# Mutating a helical minibinder against a PTS transporter subunit

The target, from the Bacillales PTS system mannose/fructose/N-acetylgalactosamine-transporter subunit IIB: MKIVLTRVDGRLIHGQVAVAWTRTTGAEHIMVIHDQSAKDEMQKMLLELATPSGVSLSILTVKEGVEKLKSGALTGKYMLLFKNPHDIITLLDQGVELTEVNIGGMYHEDGKEKIDNALFVGEDDRKVLKELSSRGVHLYYQVAPMNAKEDLAKKLGF

The starting 66-residue minibinder: NLLEYLISAFPELVEIIRDFIEDKLQALGDDEDEEEIEREARNFARKVKRFIKEMIKLAKKIARSQ

Here is the predicted structure of the unmutated complex.
Amino acid sequence: MKIVLTRVDGRLIHGQVAVAWTRTTGAEHIMVIHDQSAKDEMQKMLLELATPSGVSLSILTVKEGVEKLKSGALTGKYMLLFKNPHDIITLLDQGVELTEVNIGGMYHEDGKEKIDNALFVGEDDRKVLKELSSRGVHLYYQVAPMNAKEDLAKKLGF
Amino acid sequence: NLLEYLISAFPELVEIIRDFIEDKLQALGDDEDEEEIEREARNFARKVKRFIKEMIKLAKKIARSQ
């Protein structure tokens, strides 16, 4: 198993961004790790519809994601998708090794500060992102593959 | 609530359909295999039909709770 992308995107799988990332990375599998989506049949169907042709989709709870990633049974190239960075902390706490995370889209909600067009952060987000960085995870902001990578720690000042 | 959830799902579906169509138009412009594109379109249409059936089931639940 090879993790070719670990991405946070509040829209999970959407539009030409999903097509571009799977083509650029060569991902054969998309693994969505999000408790609510894993238990929501309509959301799962929307995610299936949004998944590029020729790419498999798994939609897992955080617990199921940890189990699969630690199983040693996965083969091929994987793109991991999270709706928010908080769940990545849980993966790290459970012994999943991740060294790099693409922050691809964290969207507006009341109380969040706009840092960039697809990067809105609240205080809880800042704490989690700083914690990820302090654990040695390289965080970068990049919406689509053609965009430049921007170091997130520099963008947020930590 | 269930009504807000149902209402929000439809715009997402429309966006997904638009994106699929745009992707397949690009593939045709790039001379990709037309037979594969047709198979993908049929598979996509079946998934959309299934999603609409689930939306109808949800709408029926809302109507019965009134």
């Amino acid at each position: 198993m090879k993790i070719v992308l670990t991405r946070v995107d509040g829209r999970l799988i959407h539009g030409q961004v999903a097509v571009a990332w799977t083509r650029t990375t060569g991902a054969e599998h998309i693994m969505v790790i999000h408790d609510q989506s894993a238990k929501d049949e309509m959301q799962k169907m929307l995610l299936e519809l949004a998944t590029p042709s020729g790419v498999s989709l798994s939609i897992l709870t955080v617990k199921e994601g940890v189990e699969k990633l630690k199983s040693g049974a996965l083969t091929g190239k994987y793109m991991l998708l999270f709706k928010n960075p908080h769940d990545i902390i849980t993966l790290l706490d459970q012994g999943v090794e991740l060294t790099e995370v693409n922050i691809g889209g964290m969207y507006h909600e009341d109380g969040k500060e706009k840092i960039d067009n697809a990067l809105f952060v609240g205080e809880d987000d800042r704490k989690v992102l700083k914690e990820l960085s302090s654990r040695g995870v390289h965080l970068y902001y990049q919406v689509a593959p053609m965009n430049a990578k921007e170091d997130l720690a520099k963008k947020l000042g930590f | 609530n269930l009504l807000e959830y149902l209402i929000s799902a439809f715009p997402e579906l429309v966006e997904i359909i638009r994106d699929f169509i745009e992707d397949k138009l690009q593939a045709l412009g790039d001379d990709e295999d037309e037979e594969e594109i047709e198979r993908e379109a049929r598979n996509f249409a079946r998934k959309v039909k299934r999603f609409i059936k689930e939306m109808i089931k949800l709408a029926k639940k809302i109507a019965r709770s009134q």

The site centres on a helical stretch of the target, where nonpolar Met42, Met45, Leu46, Leu49 and Ala50 lie alongside Glu41, Gln43 and Glu48. It extends to helical Gln16 and Val19 and to loop residues Arg11, His14, Gly15, Asp40 and Ser53. The binder meets this surface with two helices.

All structures and binding outcomes here are computed estimates, and none has been tested by experiment. Each candidate is made from the running best, initially the starting design, and compared with it. Mutations carry forward only when a candidate becomes the running best.

## E12Q and E54Y

The candidate carrying E12Q in helix 1 and E54Y in helix 2 is predicted to bind better and becomes the running best. Binder Glu54 touches only target Met45, whereas Tyr54 also covers Glu41 and Met42. Binder Gln12 keeps the contact with target Leu46, and target Met42 now meets binder Ala9 instead of Met55. A ring plausibly suits the methionines and acidic Glu41 better than a carboxylate, though either mutation could contribute.

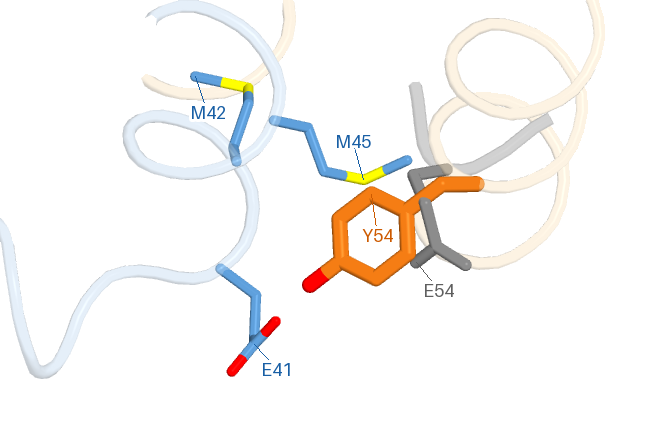
E54Y is shown with the old side chain in gray, the new one in orange and target Glu41, Met42 and Met45 in blue. Only one of the repeated predictions is pictured each time, with dashes for its possible hydrogen bonds; a bond that most other predictions lack is treated as absent in the text.

## Y5F and F51Y

Combining Y5F with F51Y gives a large predicted loss. In helix 1, binder Phe5 keeps target Met42 but loses the hydrogen bond that tyrosine makes to Asp40. In helix 2, Tyr51 lies against target Met42, Met45, Leu46 and Leu49, as Phe51 does. One hydroxyl is thus taken from a polar partner and another added among nonpolar side chains, and either change may be costly.

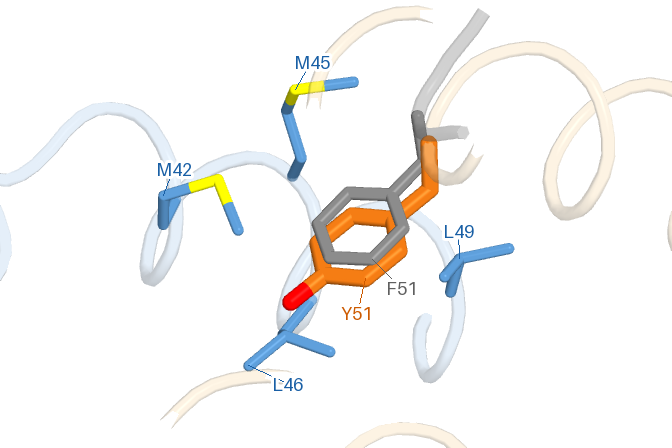
F51Y is shown with target Met42, Met45, Leu46 and Leu49.

## D23S and F44Y

With D23S and F44Y, the design is a poorer predicted binder. Binder Asp23 in helix 1 grazes target Val19 and Arg23, while the shorter serine makes no lasting contact. Position 44 in helix 2 rests against target Leu49 with either ring. The loss may reflect the missing edge contacts or a more polar ring beside the leucine.

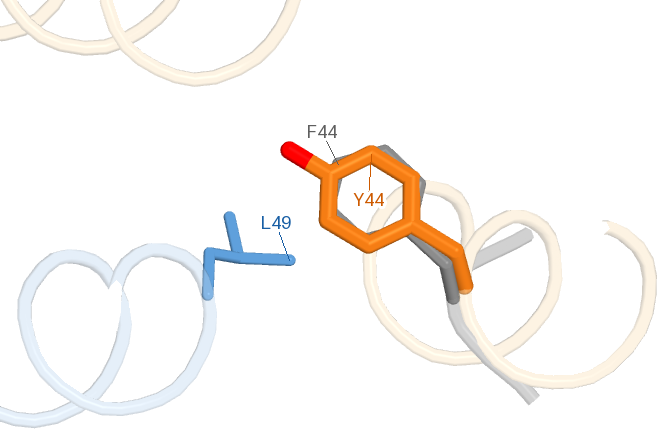
F44Y is shown beside target Leu49.

## A27E and R50K

A27E and R50K leave predicted binding about the same, so neither is kept. Binder Lys50 contacts target Met45 but lacks the salt bridge from Arg50 to target Glu48, which pairs with binder Lys47 instead. That exchange may compensate. In helix 1, Glu27 only brushes target Arg23, where alanine has no persistent contact.

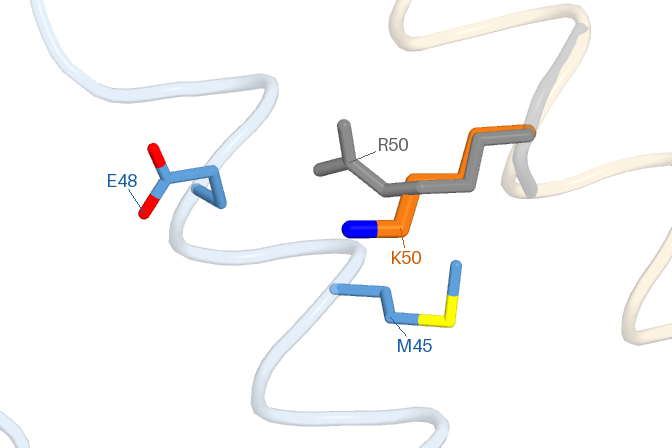
R50K is shown with target Met45 and Glu48.

## E22Y and K24L

The helix 1 mutations E22Y and K24L produce a predicted loss. Binder residue 22 only skims target Gln16 as either glutamate or tyrosine, and residue 24 has no stable partner on the target in either form. Two charged side chains become more hydrophobic without enlarging the interface, but the contacts do not explain the loss.

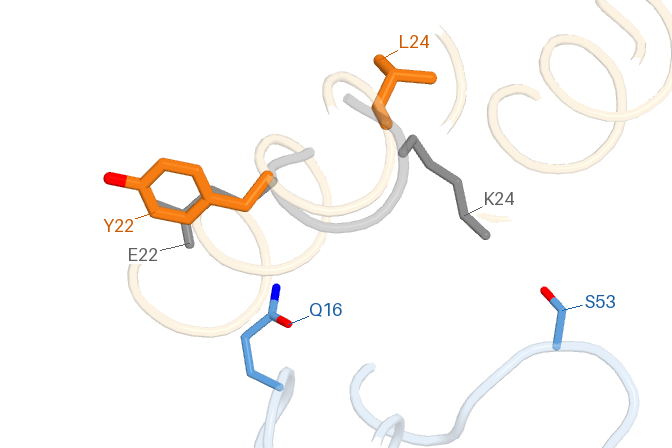
E22Y and K24L are shown with target Gln16 and Ser53.

## Q12V and K47W

The candidate with Q12V and K47W is predicted to bind worse. Binder Val12 touches target Leu46, as glutamine does. Trp47 in helix 2 keeps the lysine's contact with target Leu49 and also reaches Glu48. No partner is lost, so the cause is unclear, but added hydrophobicity evidently does not pay in this combination.

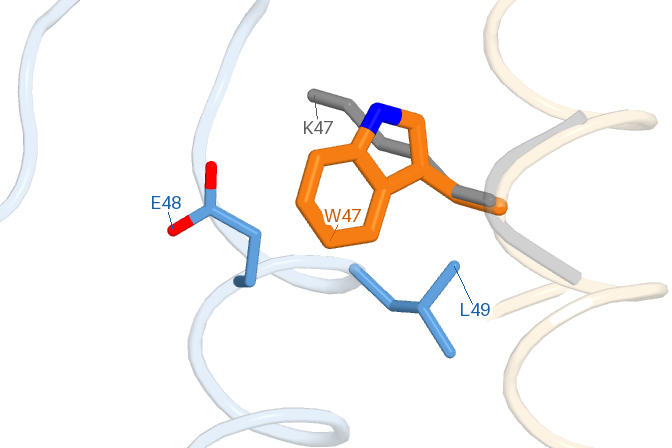
K47W is shown beside target Glu48 and Leu49.

## D19N and Y54E

D19N together with Y54E makes a poorer predicted binder. Binder Asn19 stays against target Gly15 but loses the aspartate's hydrogen bond to its backbone, perhaps because an amide is a weaker acceptor than a carboxylate. Restoring binder Glu54 gives up target Glu41 and Met42, leaving Met45. Target Met42 also shifts from binder Ala9 back to Met55. The result fits a useful role for Tyr54, although the lost hydrogen bond could also account for it.

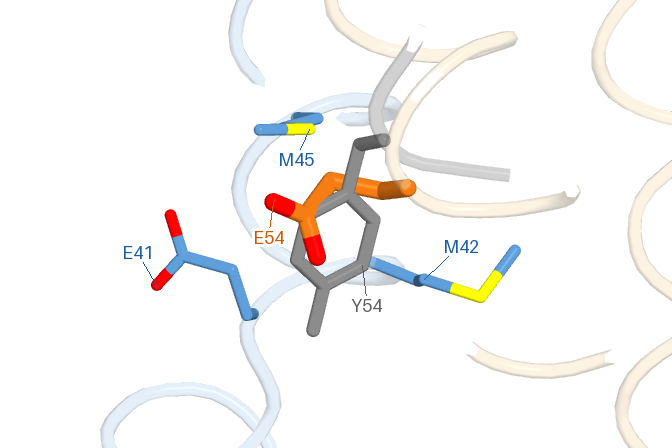
Y54E is shown with target Glu41, Met42 and Met45.

## D23N and E40R

A predicted loss follows from D23N and E40R. Binder Asn23 keeps a faint contact with target Val19 but drops the one with Arg23. In helix 2, binder residue 40 lies against target Ser53 before and after. Both mutations make the binder more positive, which may be unfavorable near target Arg23, though the contacts offer little evidence.

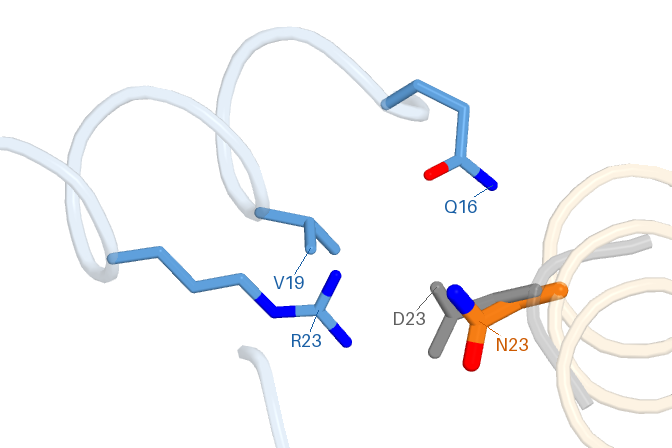
D23N is shown with target Gln16, Val19 and Arg23.

## L13Y and I16L

With L13Y and I16L in helix 1, the design is predicted to bind far worse. Binder Leu13 only grazes target Leu46 and Leu49, whereas Tyr13 presses against Leu49, and binder Phe51 loses that partner. Binder Leu16 retains the isoleucine's contacts with target Leu46, Leu49 and Ala50. The bulky tyrosine may disturb the central packing, at a cost that a new hydrogen bond from binder Lys47 to the backbone of target Glu48 does not offset.

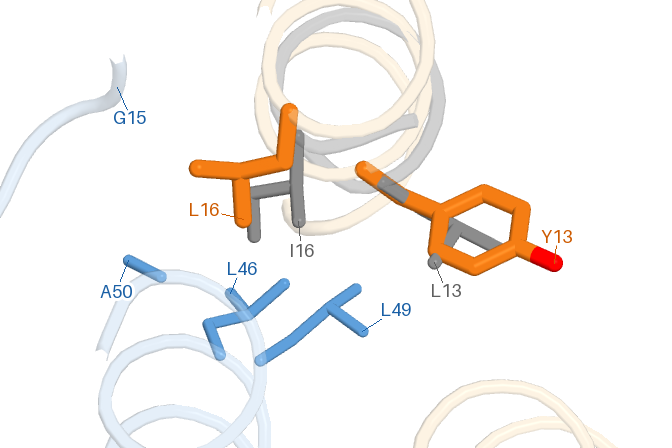
I16L and L13Y are shown with target Gly15, Leu46, Leu49 and Ala50.

## Y5D and I16L

Pairing Y5D with I16L yields a predicted loss. Binder Asp5 loses the tyrosine's hydrogen bond to target Asp40 and scarcely reaches Met42, and the two aspartates may repel. Binder Leu16 again keeps target Leu46, Leu49 and Ala50. Its different branching could matter, since both candidates containing it fare worse, but neither isolates it.

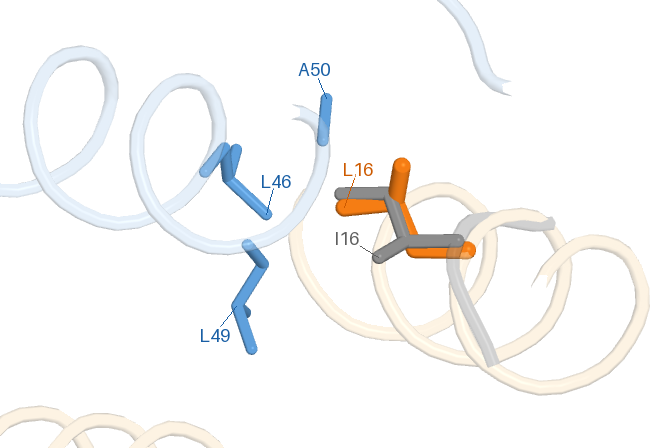
I16L is shown with target Leu46, Leu49 and Ala50.

## F44H and Y54Q

F44H and Y54Q make a much poorer predicted binder. Binder His44 keeps only a trace of the phenylalanine's contact with target Leu49. Binder Gln54 holds target Met45 but loses Glu41 and Met42, and binder Ala9 also leaves Met42. Both substitutions are smaller and more polar, so helix 2 probably covers less of the nonpolar patch.

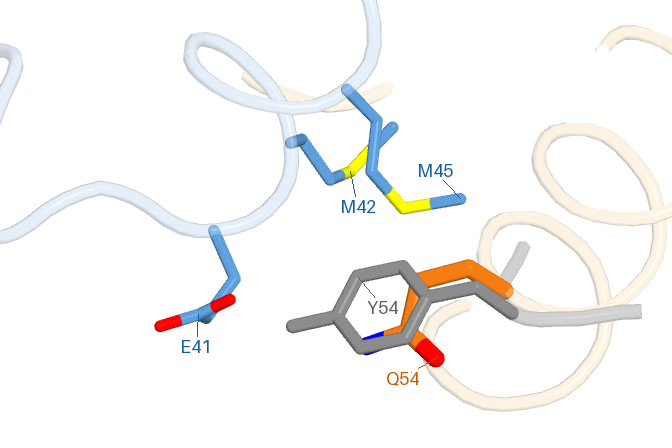
Y54Q is shown with target Glu41, Met42 and Met45.

## E40Q and K47L

Predicted binding is essentially unchanged by E40Q and K47L, and the running best stands. Binder Gln40 rests against target Ser53 just as glutamate does. Binder Leu47 keeps target Leu49 and adds Glu48. Neither original charge seems essential, though opposing effects could cancel.

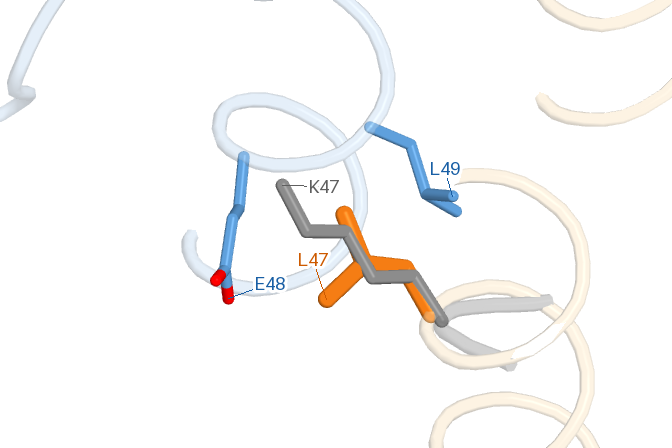
K47L is shown beside target Glu48 and Leu49.

## R50Y and Y54T

R50Y with Y54T brings a large predicted loss. Binder Tyr50 forfeits the arginine's salt bridge to target Glu48 and only skims Met45. The short Thr54 reaches target Met45 but no longer Glu41 or Met42. Binder Ala9 and Phe51 also lose target Met42 and Leu49, respectively, which suggests that packing loosens beyond the mutated positions.

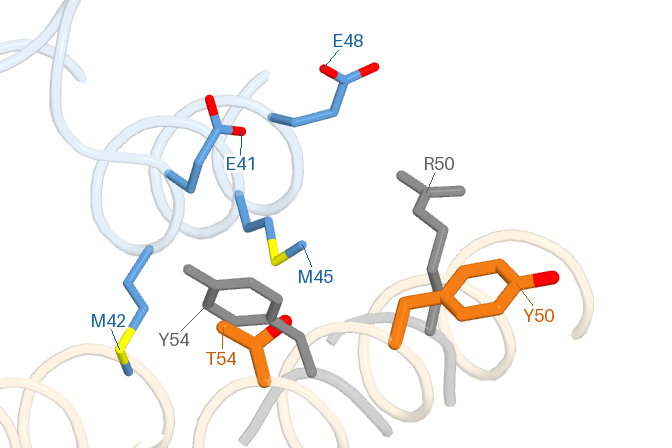
Y54T and R50Y are shown with target Glu41, Met42, Met45 and Glu48.

## D23I and E40Q

The candidate with D23I and E40Q is a better predicted binder and becomes the running best. Where binder Asp23 only brushes target Val19 and Arg23, Ile23 settles against Gln16 and Val19. Binder Gln40 keeps target Ser53. Isoleucine is the likelier source of the gain, since E40Q changes no partner and also appears in a neutral candidate. Its branched hydrocarbon offers the valine a nonpolar surface that aspartate, serine and asparagine lack.

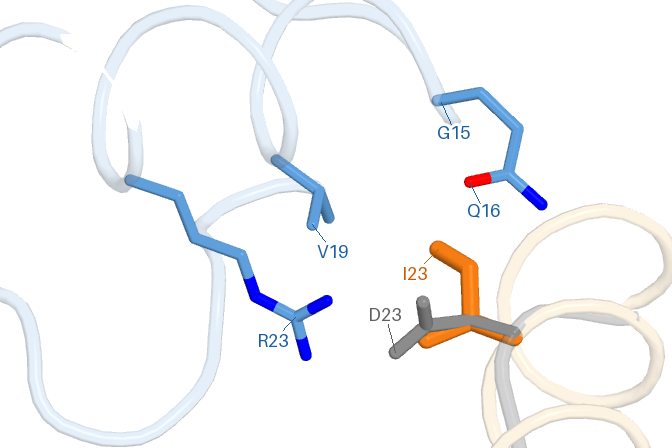
D23I is shown with target Gly15, Gln16, Val19 and Arg23.

## A9V and F44L

With A9V and F44L, the design is predicted to bind much worse. In helix 1, Val9 adds target Leu46 to the alanine's contact with Met42. Binder Tyr5 gains a hydrogen bond to target Gln43, and binder Met55 regains Met42. Binder Leu44, however, hardly reaches target Leu49. Losing the phenylalanine ring may outweigh the additions, or valine may crowd a space suited to alanine.

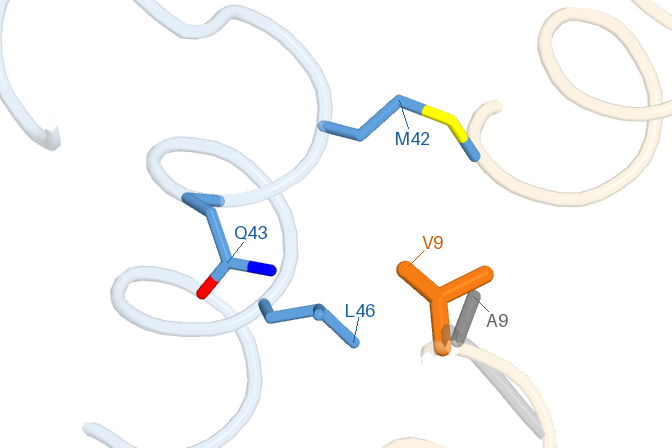
A9V is shown with target Met42, Gln43 and Leu46.

## E22Q and Q26L

E22Q and Q26L, both in helix 1, give a large predicted loss. Binder Gln22 loses the glutamate's glancing contact with target Gln16, while Leu26 acquires one that glutamine lacks. These marginal changes do not explain a loss of this size.

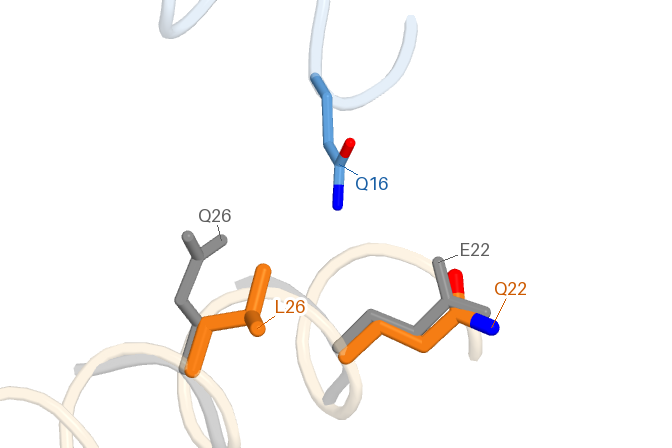
E22Q and Q26L are shown with target Gln16.

## F44M and F51V

The combination of F44M and F51V is a poorer predicted binder. Binder Met44 maintains contact with target Leu49, but Val51 keeps only target Met45 and Leu49, losing Met42 and Leu46. Binder Arg50 also leaves target Met45. Elsewhere, binder Leu13 and Val48 meet target Leu46 and Leu49, respectively, and binder Tyr5 hydrogen-bonds to the Met42 backbone. These adjustments appear insufficient to replace the rings.

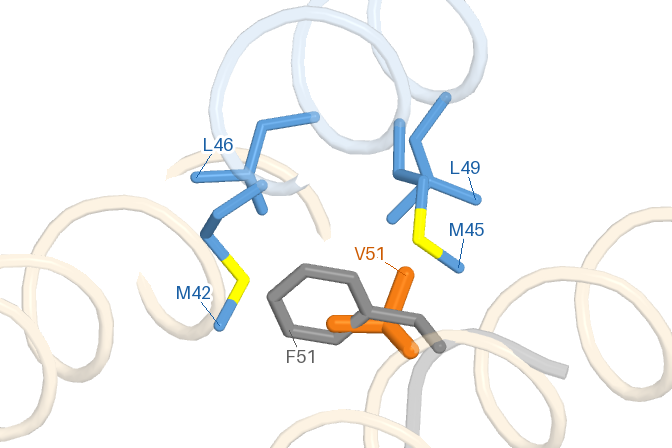
F51V is shown with target Met42, Met45, Leu46 and Leu49.

## The design with E12Q, D23I, E40Q and E54Y

The best design overall: NLLEYLISAFPQLVEIIRDFIEIKLQALGDDEDEEEIERQARNFARKVKRFIKYMIKLAKKIARSQ

It carries E12Q, D23I, E40Q and E54Y and is predicted to bind far better than the starting design, with a confidently modelled interface. In this model, binder Gln12 also hydrogen-bonds to target Gln43, and binder Arg50 lies against target Met45 without its earlier salt bridge.

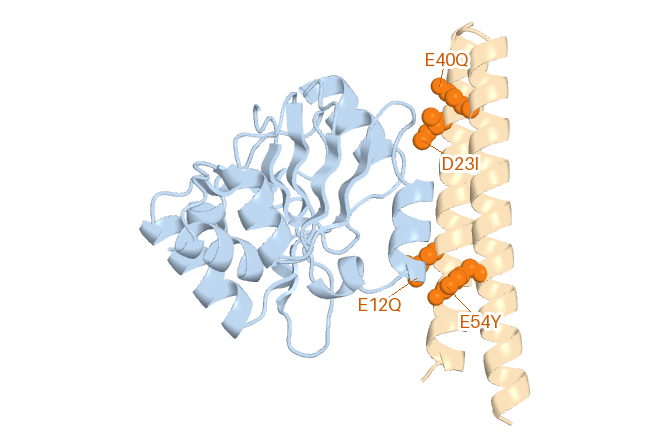
The final complex is shown with the target in pale blue, the binder in pale orange and side chains that differ from the start as orange spheres.

## What this target wants from a binder

The predictions favor broad, well-fitted coverage of the target's methionine and leucine patch. Binder Phe51 spans its centre, Ile16 covers target Leu46, Leu49 and Ala50, Phe44 flanks Leu49, and Tyr54 extends over Glu41, Met42 and Met45. The best design also keeps a small alanine at binder position 9 and places nonpolar Ile23 against target Gln16 and Val19.

Around this core, the favored binder has polar groups with specific partners: Tyr5 with target Asp40, Gln12 with Gln43, Glu15 in a salt bridge with Arg11, and Asp19 with the Gly15 backbone. Binder positions 40, 47 and 50 appear to tolerate glutamine, leucine and lysine, respectively.

The predictions disfavor candidates that shrink or add polarity to the rings at binder positions 44, 51 and 54, enlarge positions 9 or 13, or remove the hydrogen bonds at 5 and 19. Both candidates replacing binder Glu22 also fare worse, for unclear reasons. Because the mutations come in pairs, each of these preferences remains an inference.